The target was an EthD domain-containing protein from the fungal family Diatrypaceae, and the sequence used may be just one domain of it. Its site combined an alanine-rich helical surface, bearing a few charged side chains, with a neighboring loop and strands.

Target sequence: MEVLTTLILAYPRGAEINLDYYVSSHLALALPPIKKAGLRRWRVTKDARAAPGGAAGDWEVVVLLEFDDLASIAALTAPGTEADRAAAAADLPNYSKLPPVKWVVEEVASGEVAA

Starting binder, a 74-residue minibinder: MSEESRQLLKALYLFIIHYKNLLKFEKEATESQKRPSVFPELEETLQEIIQTAQKLKESLERDRAAGIPPGASQ

The binder's first helix lay along the target from Glu82 to Pro93 and reached Pro99. Its second helix also met that proline and formed salt bridges, including ones to the target's Glu82 and Arg85. All structures and binding effects here came from a structure prediction model and are presumably sensible estimates, but none was measured.

Each round made one replacement in the binder and compared it with the working design, the best version up to that point.

## Round 1: Glu48→Asp

Glu48, on the binder's second helix, formed a salt bridge with the target's Arg85. Shortening it to aspartate was predicted to be deleterious, and glutamate stayed. The bridge itself survived, so the cost may have come from poorer geometry or from aspartate's weaker preference for helices.

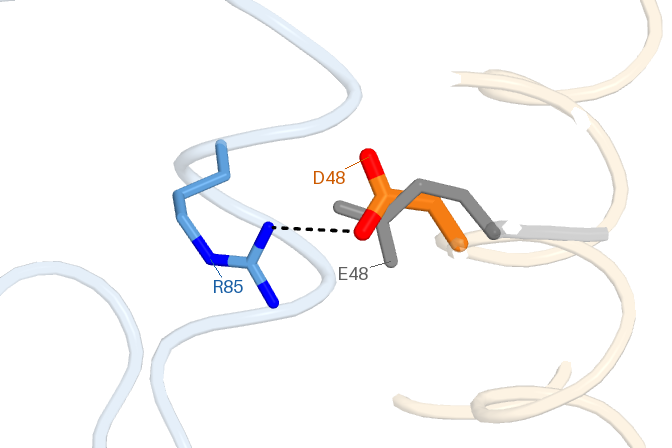
Glu48→Asp beside the target's Arg85, with the old side chain in gray, the new one in orange and target residues in blue. Only one of the repeated predictions is pictured each time, with dashes for its possible hydrogen bonds; the text counts only contacts that most of the models share.

## Round 2: Glu44→Met

One turn earlier, the binder's Glu44 only grazed the target's Lys102. With methionine there, predicted affinity fell sharply, and the replacement was dropped. The model could no longer place the binder with confidence. A polar group near the lysine may have mattered, although so faint a contact hardly explained so large a loss.

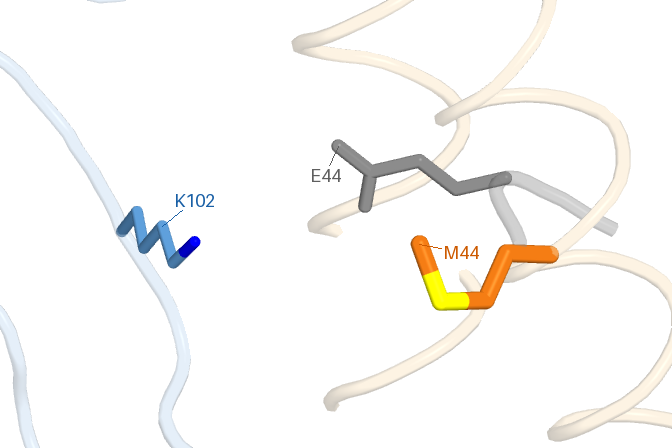
Glu44→Met, shown with the target's Lys102.

## Round 3: Ala11→Val

Ala11, on the binder's first helix, sat against the target's Glu82 and Ala83. The valine variant was far less likely to bind, by the model, and was discarded. No reliable binding arrangement emerged. The two helices probably approached too closely here to admit more than a methyl group.

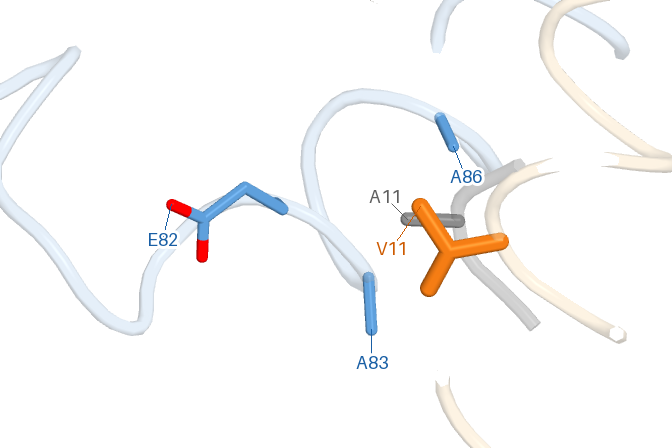
Ala11→Val near the target's Glu82, Ala83 and Ala86.

## Round 4: Leu22→Ala

Farther along the first helix, the binder's Leu22 rested on the target's Pro99. Trimming it to alanine was predicted to be strongly deleterious, so leucine remained. The binder's position became uncertain, plausibly because alanine was too short to cover the nonpolar proline ring.

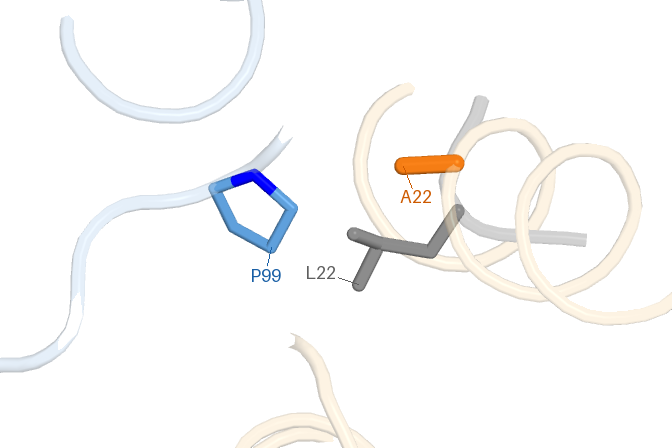
Leu22→Ala by the target's Pro99, with the variant superimposed on the earlier design's pose.

## Round 5: Leu14→Val

The binder's Leu14, also on the first helix, spread across the target's Ala86, Ala87 and Ala90. Valine was predicted to bind much more weakly and was not adopted. The model found no convincing way to dock it. Alanines project very little, so the binder presumably had to supply the reach, which valine lacked.

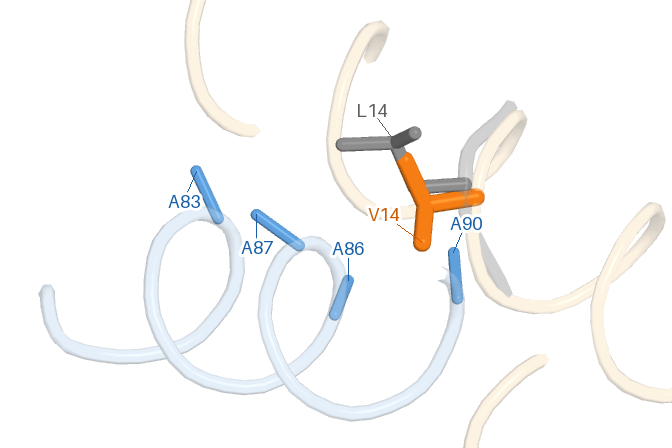
Leu14→Val, with the variant overlaid on the earlier design's pose, facing the target's Ala83, Ala86, Ala87 and Ala90.

## Round 6: Ser37→Ala

Ser37, in the binder's second helix, had no lasting contact with the target. Predicted affinity rose with alanine, and this variant became the working design. Ala37 made no consistent contact either, but the binder's Phe39 took over from Val38 in touching the target's Pro99. Alanine favors helices more than serine does, so the benefit may have come indirectly, from how this segment settled.

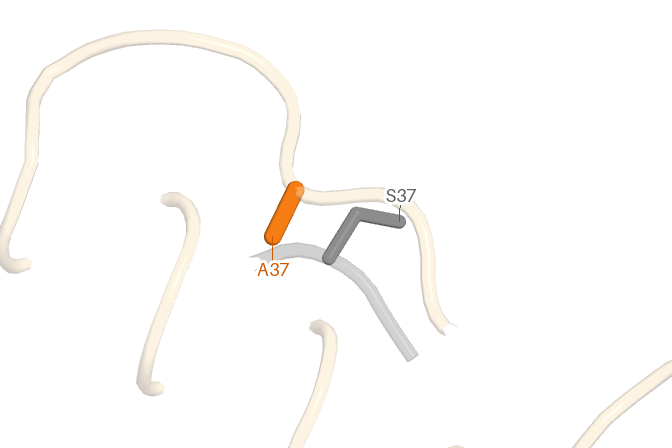
Ser37→Ala, with no target residue near enough to be drawn.

## Round 7: Phe15→Trp

The binder's Phe15 lay on the target's Arg85 and Ala86, midway along the helical surface. Enlarging it to tryptophan was predicted to be highly deleterious, and phenylalanine was retained. The binder shifted on the target, leaving Trp15 against the target's Pro99 instead. The double ring was probably too bulky for the original space.

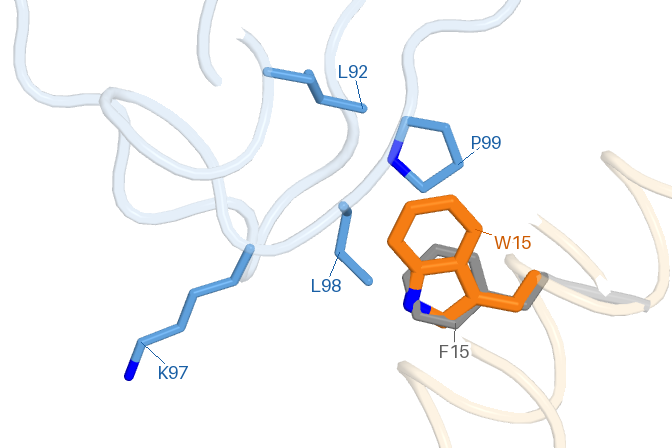
Phe15→Trp, with the old binder superimposed on the new pose, near the target's Leu92, Lys97, Leu98 and Pro99.

## Round 8: Leu14→Asp

This round put a charge in place of the binder's Leu14, which covered the target's Ala86, Ala87 and Ala90. The variant was less likely to bind, by the model, and was set aside. Asp14 touched only Ala86 of that patch. It was short, and the methyl groups offered its carboxylate no partner, both likely disadvantages.

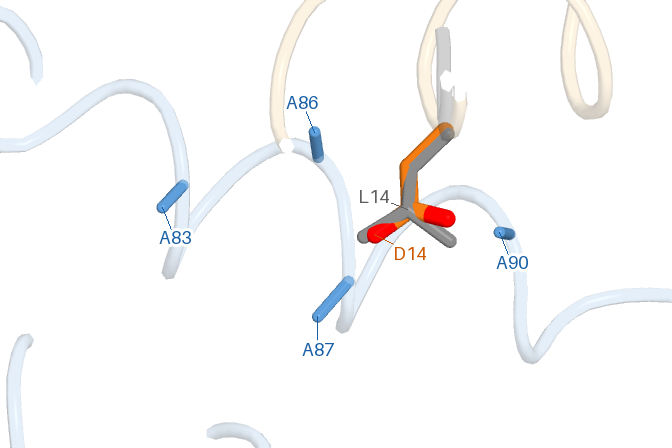
Leu14→Asp opposite the target's Ala83, Ala86, Ala87 and Ala90.

## Round 9: Leu14→Met

Methionine, long and unbranched, was next substituted for the binder's Leu14 over the same target alanines. Predicted affinity fell, and leucine kept its place. Met14 also touched only the target's Ala86. Hydrophobicity and length were apparently not enough: leucine's forked tip seemed to span this shallow patch better than valine, aspartate or methionine.

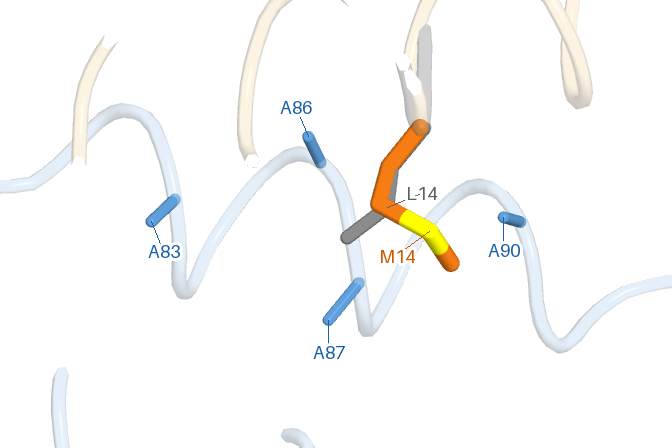
Leu14→Met alongside the target's Ala83, Ala86, Ala87 and Ala90.

## Round 10: Ala11→Val

Valine was tried again at the binder's Ala11, which still touched the target's Glu82 and Ala83, now with Ala37 present. The variant was predicted to bind far more weakly and was rejected. Once more the model could not settle on a complex, suggesting that the change in the second helix had not relieved the crowding here.

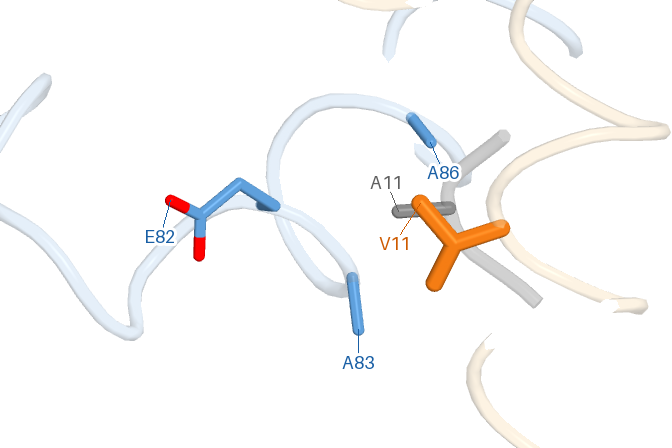
Ala11→Val in the Ala37 design, with the target's Glu82, Ala83 and Ala86.

## Round 11: Phe25→Met

Late in the first helix, the binder's Phe25 contacted the target's Leu92, Pro93 and Lys97, where the helical surface gave way to the loop. Methionine was predicted to be beneficial and joined Ala37 in the working design. Met25 touched the same residues, so the contacts alone did not explain the gain. A flexible chain may have followed this uneven corner better than a rigid ring.

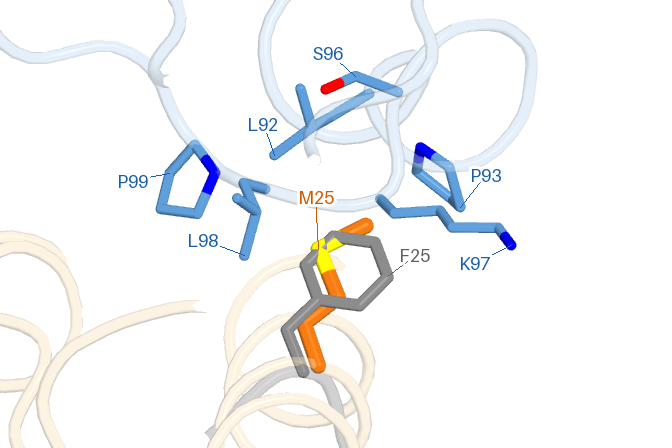
Phe25→Met among the target's Leu92, Pro93, Ser96, Lys97, Leu98 and Pro99.

## Round 12: Arg35→Asp

In the working design, Arg35 of the binder's second helix leaned on the target's Pro12 and Leu98. Reversing its charge lowered predicted affinity, so arginine stayed.

Asp35 kept those contacts and added the target's Pro99. The binder's Leu14, Met25 and Ala37 picked up the target's Ala90, Leu98 and Val101 respectively, while its Phe39 left Leu98 and Pro99. Despite the new contacts, a carboxylate among nonpolar residues probably paid a price for shedding water.

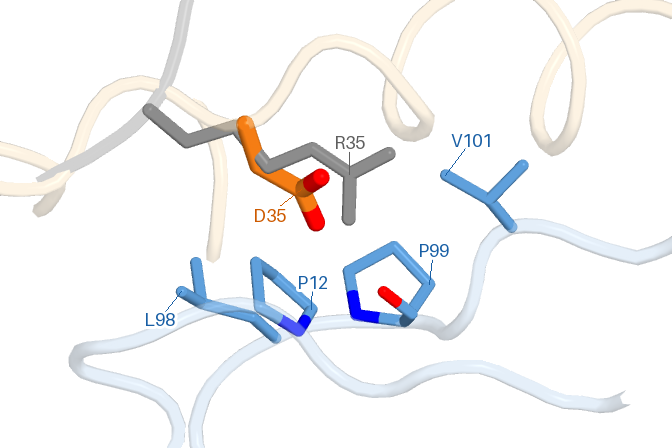
Arg35→Asp near the target's Pro12, Leu98, Pro99 and Val101.

## Round 13: Phe39→Leu

The binder's Phe39, a turn farther on, lay against the target's Leu98 and Pro99. Leucine was predicted to be neutral and was not carried forward. Leu39 had no persistent target contact, but the binder's Met25 reached the target's Leu98, its Val38 regained Pro99, and its Glu41 formed a salt bridge with the target's Lys102. These gains may have offset the missing ring.

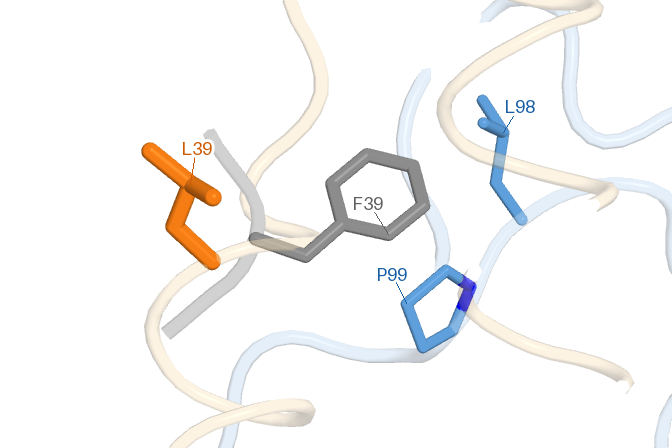
Phe39→Leu, shown with the target's Leu98 and Pro99.

## Round 14: Arg35→Ile

Isoleucine then replaced the binder's Arg35, which touched the target's Pro12 and Leu98. Predicted affinity hardly moved, and the working design was unchanged. Ile35 kept only the Leu98 contact. Taken with the aspartate result, this suggested that arginine's hydrocarbon stem mattered more than its positive charge.

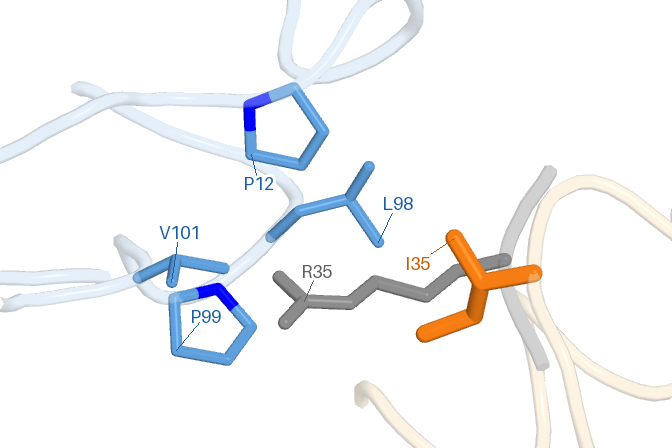
Arg35→Ile beside the target's Pro12, Leu98, Pro99 and Val101.

## Round 15: Pro36→Ile

The binder's Pro36, in the second helix, had no stable target contact at this stage. The isoleucine variant was predicted to bind more tightly and became the working design, retaining Ala37 and Met25.

Ile36 packed against the target's Trp59. The binder's Gln33 formed a hydrogen bond to the backbone of the target's Arg13, and both Gln33 and Met25 met the target's Leu98, while the binder's Phe39 left the loop. The gain plausibly reflected the new hydrophobic contact, the release of proline's backbone constraint, or both.

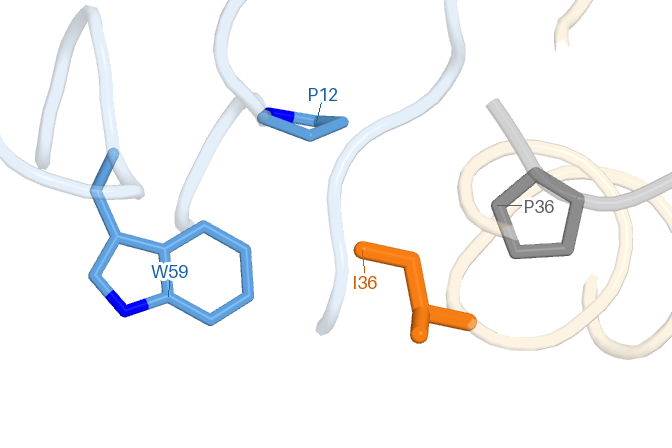
Pro36→Ile near the target's Pro12 and Trp59, with the old binder overlaid on the new pose.

## Round 16: Phe15→Met

The binder's Phe15 still rested on the target's Arg85 and Ala86. With methionine, the design was about as likely to bind, by the model, and phenylalanine was kept. Met15 touched only Ala86, and the binder's His18 lost contact with the target's Leu92. An aromatic ring thus seemed optional, provided the hydrophobic side chain was less bulky than tryptophan.

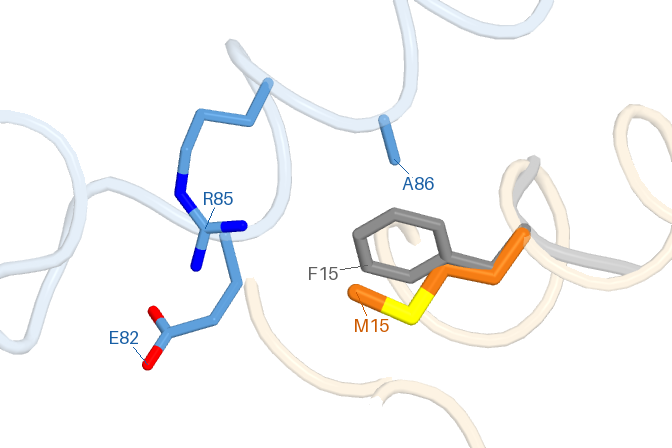
Phe15→Met next to the target's Glu82, Arg85 and Ala86.

## Round 17: Glu44→Gln

By now the binder's Glu44 formed a salt bridge with the target's Lys102. Its uncharged counterpart, glutamine, was predicted to be neutral and was not taken up. Gln44 made a hydrogen bond to the same lysine. Methionine, tried in an earlier design, lacked such a polar tip, so hydrogen bonding may have mattered more here than charge.

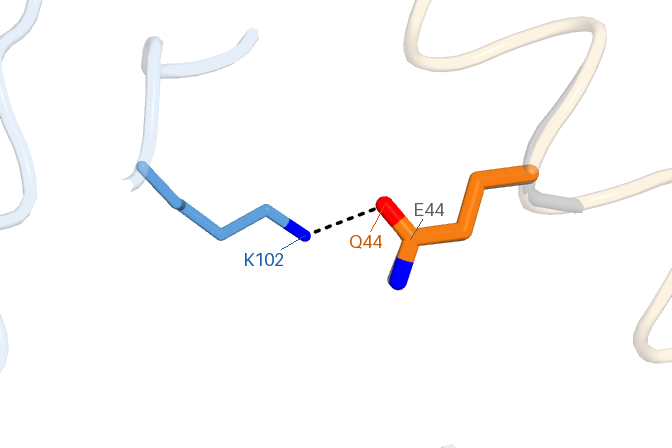
Glu44→Gln facing the target's Lys102.

## Round 18: Ala11→Phe

An aromatic ring was introduced at the binder's Ala11, against the target's Glu82 and Ala83. Predicted affinity fell steeply, and alanine remained. Phe11 kept both contacts, but the binder's Leu8, Leu14 and Phe15 lost the target's Glu82, Ala87 and Arg85 respectively. The ring probably wedged the helices apart, consistent with the crowding inferred for valine.

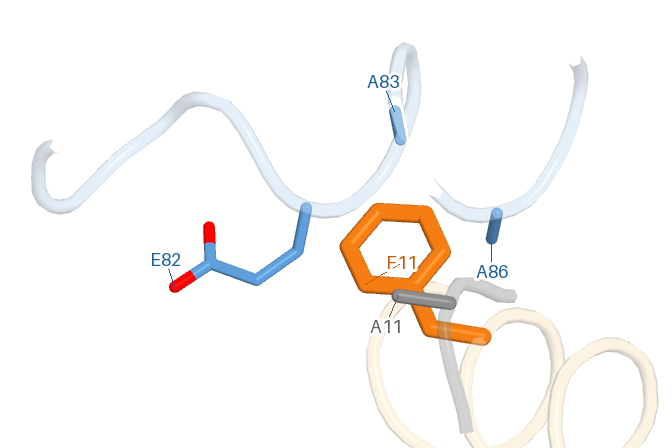
Ala11→Phe against the target's Glu82, Ala83 and Ala86.

## Round 19: Leu22→Ile

The binder's Leu22, resting on the target's Pro99, was exchanged for its isomer. Predicted affinity was essentially unchanged, so leucine stayed. Ile22 still covered the proline, although the binder's Val38 no longer touched it. Set beside the alanine result, this suggested that nonpolar bulk counted for more than the position of the branch.

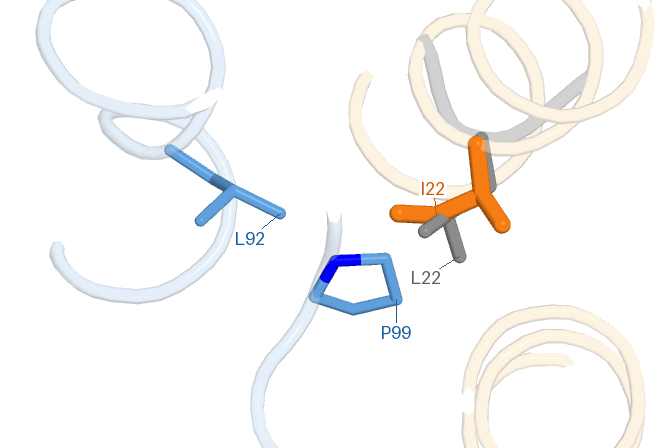
Leu22→Ile near the target's Leu92 and Pro99.

## What the predictions favored

The best design overall came from round 15 and carried Phe25→Met, Pro36→Ile and Ser37→Ala. It was far more likely to bind than the starting design, by the model, and its interface was predicted with confidence.

Final binder: MSEESRQLLKALYLFIIHYKNLLKMEKEATESQKRIAVFPELEETLQEIIQTAQKLKESLERDRAAGIPPGASQ

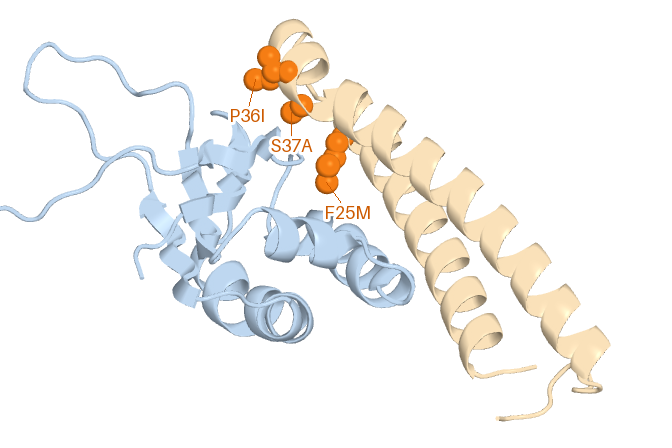
The whole final complex, with the target in pale blue, the binder in pale orange and the side chains that differ from the start as orange spheres.

Along the target's helical surface, the predictions favored a close fit from the binder's first helix: alanine at position 11, leucine at 14 over the alanine patch, and phenylalanine or methionine at 15. Toward the loop, they favored leucine or isoleucine at 22 on the target's Pro99, and flexible methionine at 25. The binder's His18 also hydrogen-bonded to the backbone of the target's Ala89, though it was never varied.

On the binder's second helix, the model preferred isoleucine at 36 against the target's Trp59 and alanine at 37, and it accepted arginine or isoleucine at 35. The target's positive charges were best met by glutamate at 48 for Arg85, and glutamate or glutamine at 44 for Lys102.

The predictions argued against enlarging binder position 11, exchanging the leucine at 14, putting tryptophan at 15, or shrinking 22 to alanine. They also disfavored aspartate at 35 or 48 and methionine at 44. Overall, they favored nonpolar side chains sized to each patch of the target, with polar partners for its charged residues.